User: A serine on one strand of my target pairs backbone to backbone with a nanobody's CDR3. The target is a DUF2218 domain-containing protein from Pseudomonadaceae.

Target sequence: MTIDLARAVHIVEKAFLPLHGEVREDPSDASFSFAVTDGSQVLASVAHVARSQYSHAGHLAALIERTRLELAHDGHLLEPWSMPG

Starting nanobody: QVQLQESGGGLVQAGGSLRLSCTTSGFTSDNFAISWFRQAPGEEREFVGAILNGFGLTDYADSVKGRFTISRDNAKNTFYLQMNSLKTEDTAVYYCAAKIATGGVVNIRRDLDYWGQGTQVTVSS

Structure prediction before any mutation:
């Protein structure tokens, strides 16, 4: 199962509701970075997610789950989420 | 080894401005954040603001929002805290601190990995 950049970005944008997943793509190497925000407050971020990290559903899911755990540890309530597809 | 050194502290009158610097060395990747904290005597350390180095996004505590600005000069490995409209309640030792990504994730508000020695800011009325 291979995930392209656009789909990975879409998945990440919806992975942290009700918080906002803000994504910045870097087309030069097909990577992206993201931050999880609550209004103007930045709560967590991940820089330079390479194609090898997001193209496999298991790898992308693990990264999202680690990020969700950090947010939960800080007391942020997230809606249930599971890896699509 | 990551090292951080603050500078630029001093005495300033209320309503004045001061710029702190955090000179960094020893990072092995761009996936880190620089946070500023402050601590007044007898109080817990308080988050002031942060910049996500890889992302470039900034965040600020409500108490300083609109008055303080974080920026960076990657050519010199220096991060700045510009403090405007200073109040006596801003009096504290200011620290820069760094969080290196763990499992790819940077959290800027707790359990920072590396700390500077601190620089005193005193705001007089």
């Amino acid at each position: 199962m291979t995930i392209d950049l656009a789909r990975a970005v879409h998945i990440v944008e919806k992975a942290f509701l009700p918080l906002h997943g803000e994504v910045r793509e870097d087309p030069s190497d097909a990577s992206f970075s993201f931050a999880v925000t609550d209004g103007s407050q930045v709560l967590a971020s991940v820089a330079h997610v390479a194609r090898s990290q997001y193209s496999h559903a298991g790898h992308l899911a693990a990264l999202i789950e680690r990020t969700r755990l950090e947010l939960a540890h800080d007391g942020h309530l997230l809606e249930p989420w599971s890896m699509p597809g | 080894q990551v090292q951080l050194q603050e500078s630029g502290g001093g005495l300033v009158q209320a309503g004045g401005s001061l710029r702190l610097s955090c000179t960094t060395s020893g990072f092995t990747s761009d996936n880190f954040a620089i946070s500023w904290f402050r601590q007044a005597p007898g109080e817990e350390r308080e988050f002031v603001g942060a910049i996500l180095n890889g992302f470039g996004l900034t965040d600020y505590a409500d108490s300083v929002k609109g008055r303080f600005t974080i920026s960076r000069d990657n050519a010199k490995n220096t991060f700045y805290l510009q403090m405007n409209s200073l109040k006596t309640e801003d009096t504290a030792v200011y620290y820069c601190a760094a969080k290196i990504a763990t499992g790819g994730v940077v959290n800027i508000r707790r359990d920072l990995d590396y700390w500077g020695q601190g620089t005193q800011v005193t705001v007089s009325s």

What surrounds that serine?

Model: It is Ser45, partnered by the binder's Val106, with numbering sequential along each chain. CDR3 also reaches the target helix bearing Arg66, Thr67, Glu70 and Asp74, while CDR2 covers strand residues Arg24 and Ser33 to Ala35, plus loop residue Val42. All structures here are predicted, and each effect comes from comparing modelled interfaces, not from measurement.

User: What does Val105Thr in CDR3 do in the first trial?

Model: It is expected to reduce affinity, so the starting design remains the incumbent. Val105 rests against the target's Val46, Arg66, Thr67 and Glu70, whereas the threonine variant cannot be placed reliably. Trading a methyl for a hydroxyl probably costs nonpolar contact.

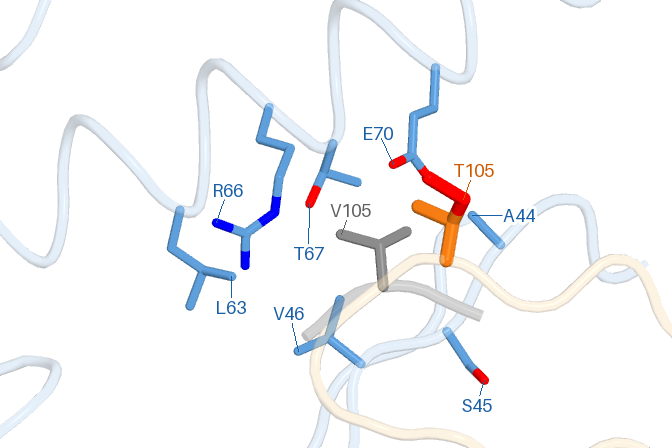
Val105Thr near target Val46, Arg66, Thr67 and Glu70, with the old side chain gray, the new one orange and target residues blue. Only one of the repeated predictions is pictured each time, with dashes for its possible hydrogen bonds; the discussion ignores those that don't recur across predictions.

User: What about Gly54Asp in CDR2 with Gly103Asn, Gly104Glu and Val106Ser in CDR3?

Model: Together they are expected to enhance affinity greatly, and this becomes the incumbent. Asp54 gains a backbone hydrogen bond to the target's Arg24. Position 103 gives up its bond to target Arg66, pairing instead with Ala47's backbone and bonding to Gln53. Ser106 adds hydrogen bonds to target Ser45, while position 104 stays peripheral.

Nearby, the binder's Thr102 also pairs with Ala47, and its Leu57 moves from target Val42 to Glu22. Richer hydrogen bonding may explain the gain, but no single swap can take credit.

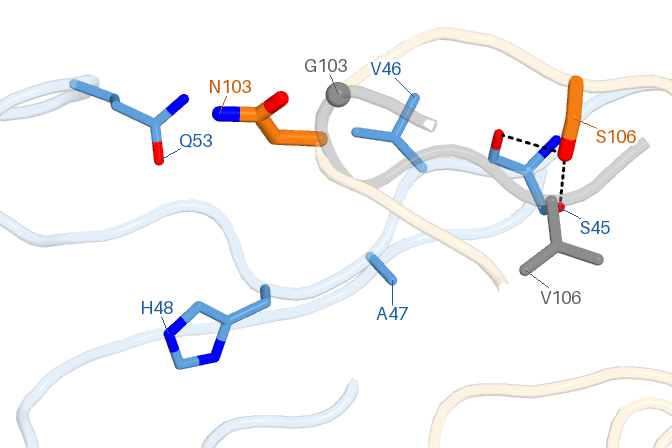
Gly103Asn and Val106Ser near target Ser45, Ala47 and Gln53, with the earlier binder overlaid on the variant's pose.

User: How do Asp59Gly, Asn103Leu, Glu104Asp and Arg109Tyr fare?

Model: A large drop in affinity is predicted, and the incumbent stays. In it, CDR2's Asp59 bonds to the backbone of target Val42, Asn103 bonds to target Gln53, and Arg109 lies against target Gln41. The variant has no dependable pose, so loss of those contacts is only a plausible cause.

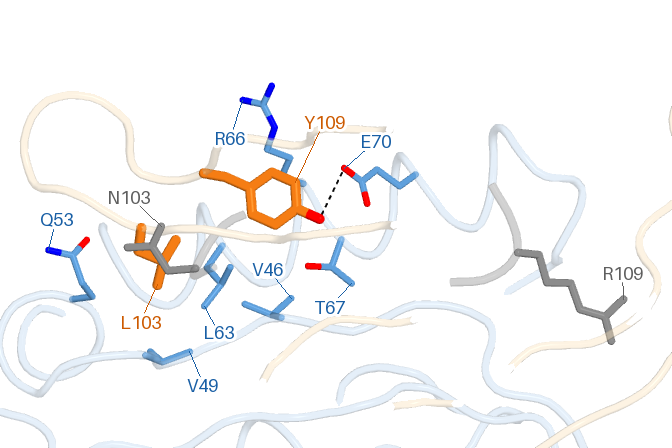
Asn103Leu and Arg109Tyr, shown with target Val46, Gln53, Leu63 and Arg66.

User: And Phe55Ser, Leu57Phe, Asp59Ser and Val105Leu?

Model: This set is expected to reduce affinity sharply and is dropped. The binder's Phe55 normally spreads across the target's Glu22 to Arg24 and Ser33 to Ala35, a surface serine is too small to cover. With several swaps and no trustworthy placement, though, the blame cannot be assigned.

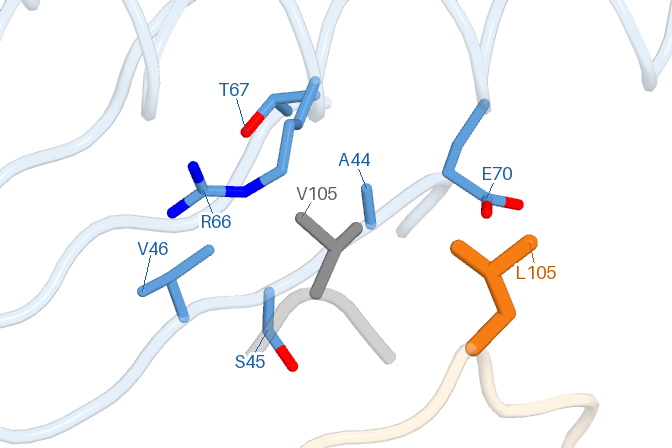
Val105Leu near target Val46, Thr67 and Glu70, with the variant overlaid on the earlier design's pose.

User: What happens with Asp59Lys alone?

Model: Expected affinity falls, so Asp59 stays. Lysine still touches the target's Gln41 but loses the packing and hydrogen bond with Val42. Unlike aspartate, its side chain cannot accept a bond from a backbone amide. The binder's Leu57 and Thr58 pick up Val42 contacts as Ile108 lets go, apparently without making up the difference.

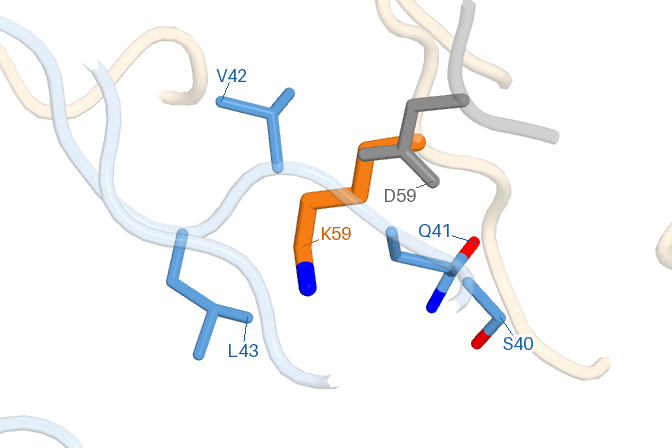
Asp59Lys beside target Ser40, Gln41 and Val42.

User: And Val105Leu by itself?

Model: It is expected to reduce affinity greatly, leaving the incumbent in place. Leucine keeps valine's contacts with target Val46, Thr67 and Glu70 and adds Ala44, while the binder's Asp54 loses its bond to Arg24. Leucine's shape may shift the binder, but the contacts do not explain so large a loss.

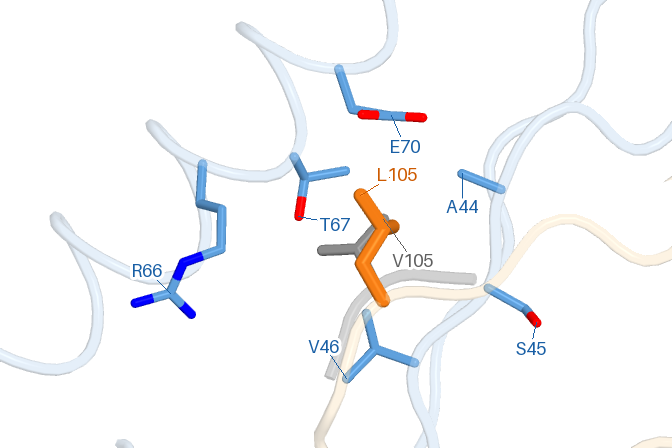
Val105Leu among target Ala44, Val46, Thr67 and Glu70.

User: What comes of Asp54Gln, Asp59Lys, Glu104Ser and Asn107Leu?

Model: Predicted affinity is much lower, and none is kept. Gln54 adds a bond to target Ser33, and Leu107 reaches target Val42. However, Lys59 again lacks the Val42 bond, and the binder's Phe55 and Leu57 lose touch with Val23 and Glu22, respectively. Asp59Lys probably contributes, given its effect alone.

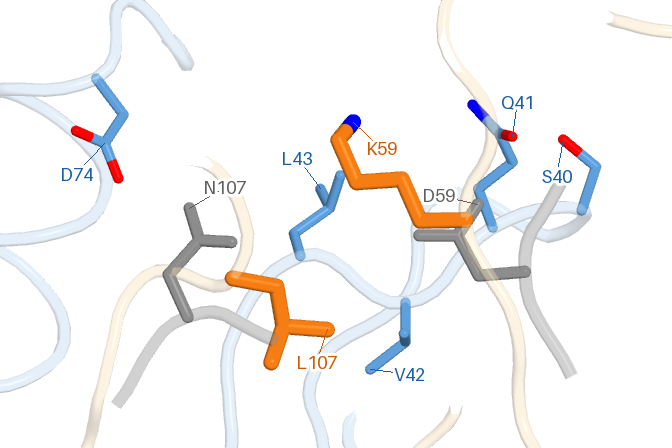
Asp59Lys and Asn107Leu with target Gln41, Val42, Leu43 and Asp74.

User: How does Asp59Ile compare with the incumbent?

Model: This swap is expected to reduce affinity steeply and is discarded. Isoleucine still lies against the target's Gln41 and Val42, but its side chain cannot hydrogen-bond. The binder also loses a Ser106 bond to Ser45 and Ile108's contact with Val42. Nonpolar packing seems a poor substitute for aspartate at this loop.

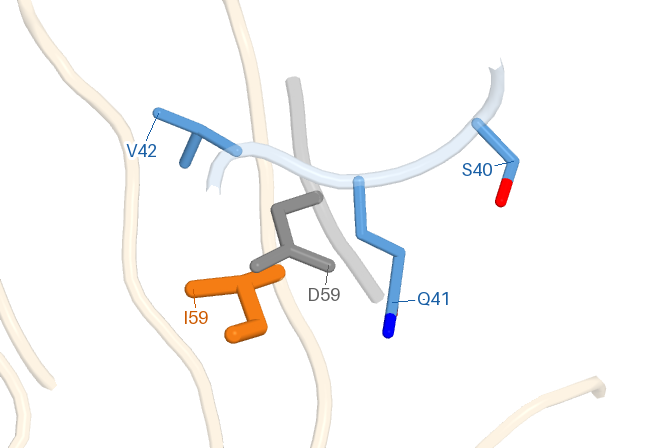
Asp59Ile next to target Ser40, Gln41 and Val42.

User: What about Asp59Tyr, Thr102Ile, Ser106Thr and Ile108Asp?

Model: The prediction is a large loss of affinity, so the incumbent holds. No reliable binding arrangement emerges. Removing Asp59 and putting a charge where Ile108 meets the target's nonpolar Val42 could both hurt, though this trial separates neither from the other swaps.

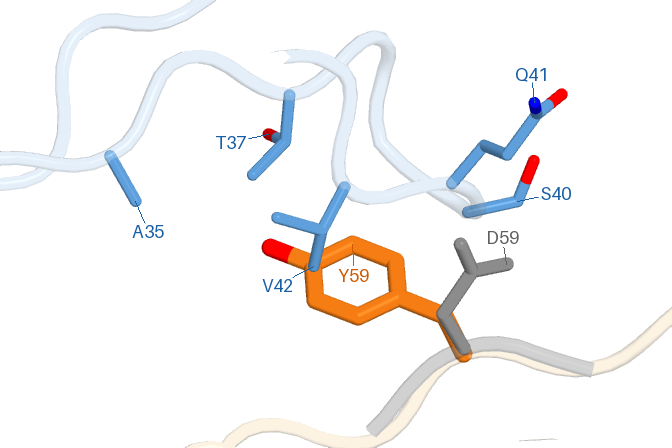
Asp59Tyr near target Thr37, Gln41 and Val42, with the variant superimposed on the earlier design's pose.

User: What does Ala101Ile in CDR3 do?

Model: It is expected to enhance affinity and joins the incumbent. Alanine only grazes the target's Ala47, whereas isoleucine lies along Ser45, Val46 and Ala47, probably filling unused space. The binder's Asp54 also gains a salt bridge to Arg24, although its Leu52 leaves Val42 and its Ser106 loses a hydrogen bond to Ser45.

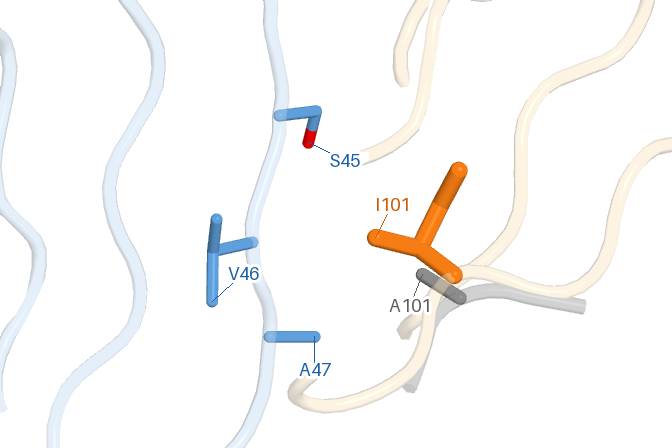
Ala101Ile alongside target Ser45, Val46 and Ala47.

User: And Asp54Gly, Asn103Thr, Glu104Gly and Val105Ile?

Model: These are expected to reduce affinity and are not carried forward. Gly54 forfeits the salt bridge and hydrogen bond to target Arg24. Thr103 keeps the backbone pairing with target Ala47 but loses Gln53. Ile105 adds contact with target Arg66, which seemingly cannot offset those polar losses.

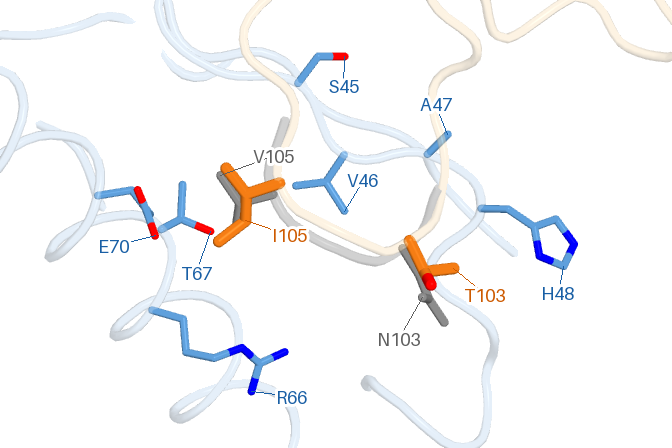
Val105Ile and Asn103Thr with target Val46, Ala47, Arg66 and Glu70.

User: How does Asn103Phe fare?

Model: Predicted affinity is about the same, so Asn103 remains. Phenylalanine preserves the pairing with target Ala47 and loses the Gln53 hydrogen bond, but it nestles against Val49, Gln53 and Leu63 and gains a backbone bond to Arg66. The new contacts appear to balance the lost one.

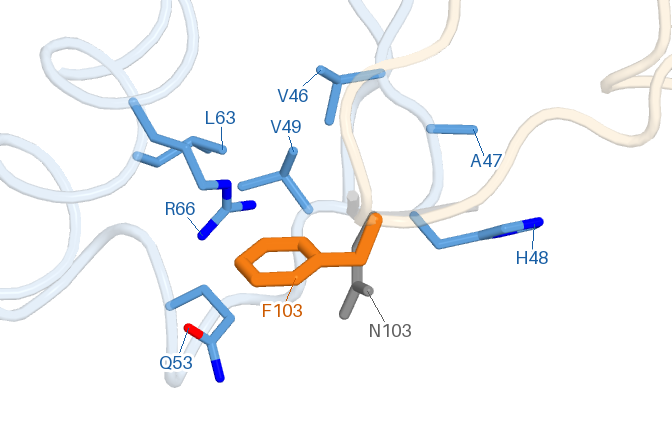
Asn103Phe among target Ala47, Val49, Gln53, Leu63 and Arg66.

User: What follows from Asp54Gly, Asn103Ser, Ser106Tyr and Ile108Pro?

Model: Affinity is expected to fall a long way, and the incumbent is unchanged. Ser103, Tyr106 and Pro108 retain their positions' main target partners. However, Gly54 cannot form the salt bridge to target Arg24, and the binder's Asp59 loses its Val42 bond. Those losses may matter, as may proline's constraint on CDR3.

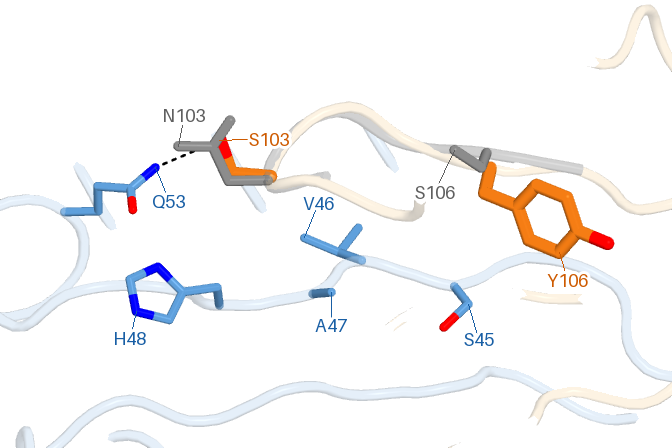
Asn103Ser and Ser106Tyr near target Ser45, Ala47 and Gln53.

User: What about Ser106Trp?

Model: It leaves expected affinity essentially unchanged, and Ser106 is retained. Either residue pairs with target Ser45 through the backbone, which may explain the tolerance. The binder's Asp59 loses its bond to Val42, but its Thr58 pairs with that residue and Leu52 and Leu57 move against it, perhaps compensating.

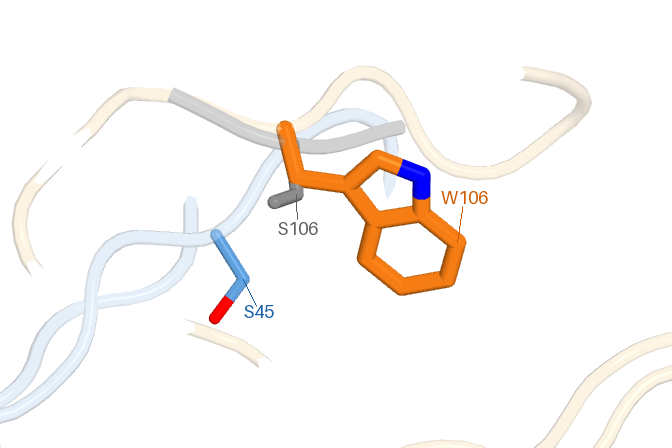
Ser106Trp beside target Ser45.

User: And Val105Tyr?

Model: No real change in affinity is predicted, so valine stays. Tyrosine gives up the target's Val46 and Thr67, keeps Glu70, touches Ala44 and hydrogen-bonds to Asp74. That polar reach may repay the lost packing, and it suggests that size alone does not explain leucine's result.

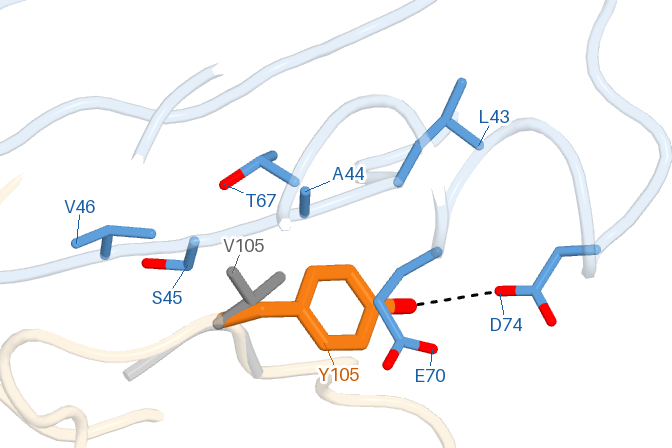
Val105Tyr with target Ala44, Val46, Glu70 and Asp74.

User: What does Leu52Tyr in CDR2 do?

Model: It is expected to reduce affinity severely, and leucine is kept. Tyrosine holds on to target Ser45 and adds Val42, but the binder's Phe55 loses Glu22, its Ile101 loses Ser45 and its Ile108 loses Val42. The larger ring probably crowds its neighbours out of position.

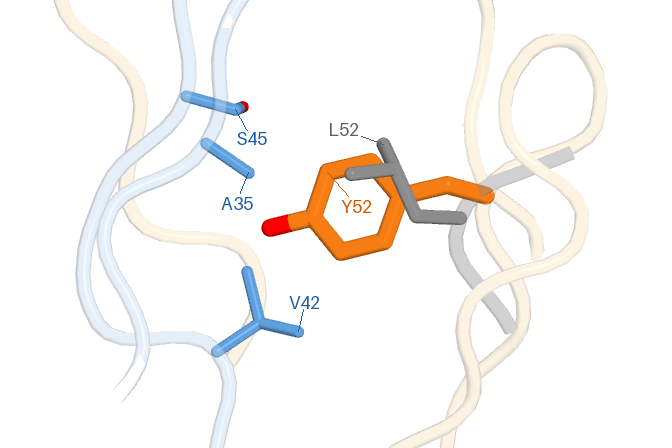
Leu52Tyr near target Ala35, Val42 and Ser45.

User: Which design comes out best overall?

Model: The one carrying Gly54Asp, Ala101Ile, Gly103Asn, Gly104Glu and Val106Ser. Its interface is modelled with confidence, and its predicted affinity is far above the starting design's.

Final sequence: QVQLQESGGGLVQAGGSLRLSCTTSGFTSDNFAISWFRQAPGEEREFVGAILNDFGLTDYADSVKGRFTISRDNAKNTFYLQMNSLKTEDTAVYYCAAKIITNEVSNIRRDLDYWGQGTQVTVSS

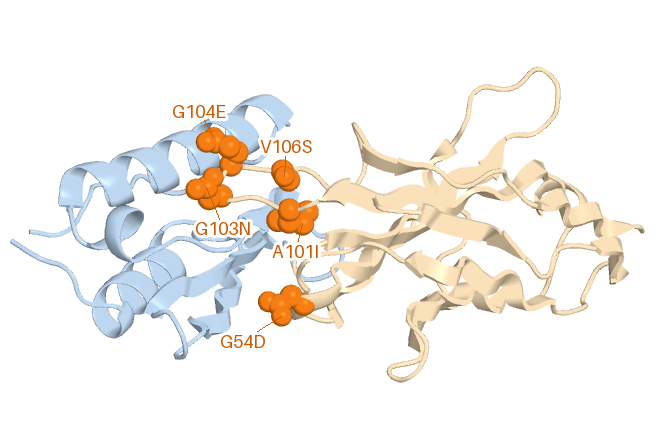
The whole final complex, with the target pale blue, the binder pale orange and side chains that differ from the start as orange spheres.

User: What does this target want from a binder?

Model: The predictions favor a CDR3 whose backbone pairs with target Ser45 and Ala47 through positions 106, 102 and 103, with isoleucine at 101 covering the same stretch. Side chains have some freedom here: asparagine or phenylalanine suits 103, and serine or tryptophan suits 106. Facing the target helix, 105 takes valine or tyrosine, and Arg110, never varied, supplies a salt bridge to Asp74.

In CDR2, they favor leucine at 52 and aspartate at 59, by the target's Val42 loop. The best design also sets Asp54 against target Arg24, Phe55 across the strands and CDR3's Ile108 on Val42, although those positions change only in combinations. The swaps to avoid most clearly are tyrosine at 52, lysine or isoleucine at 59, and threonine or leucine at 105.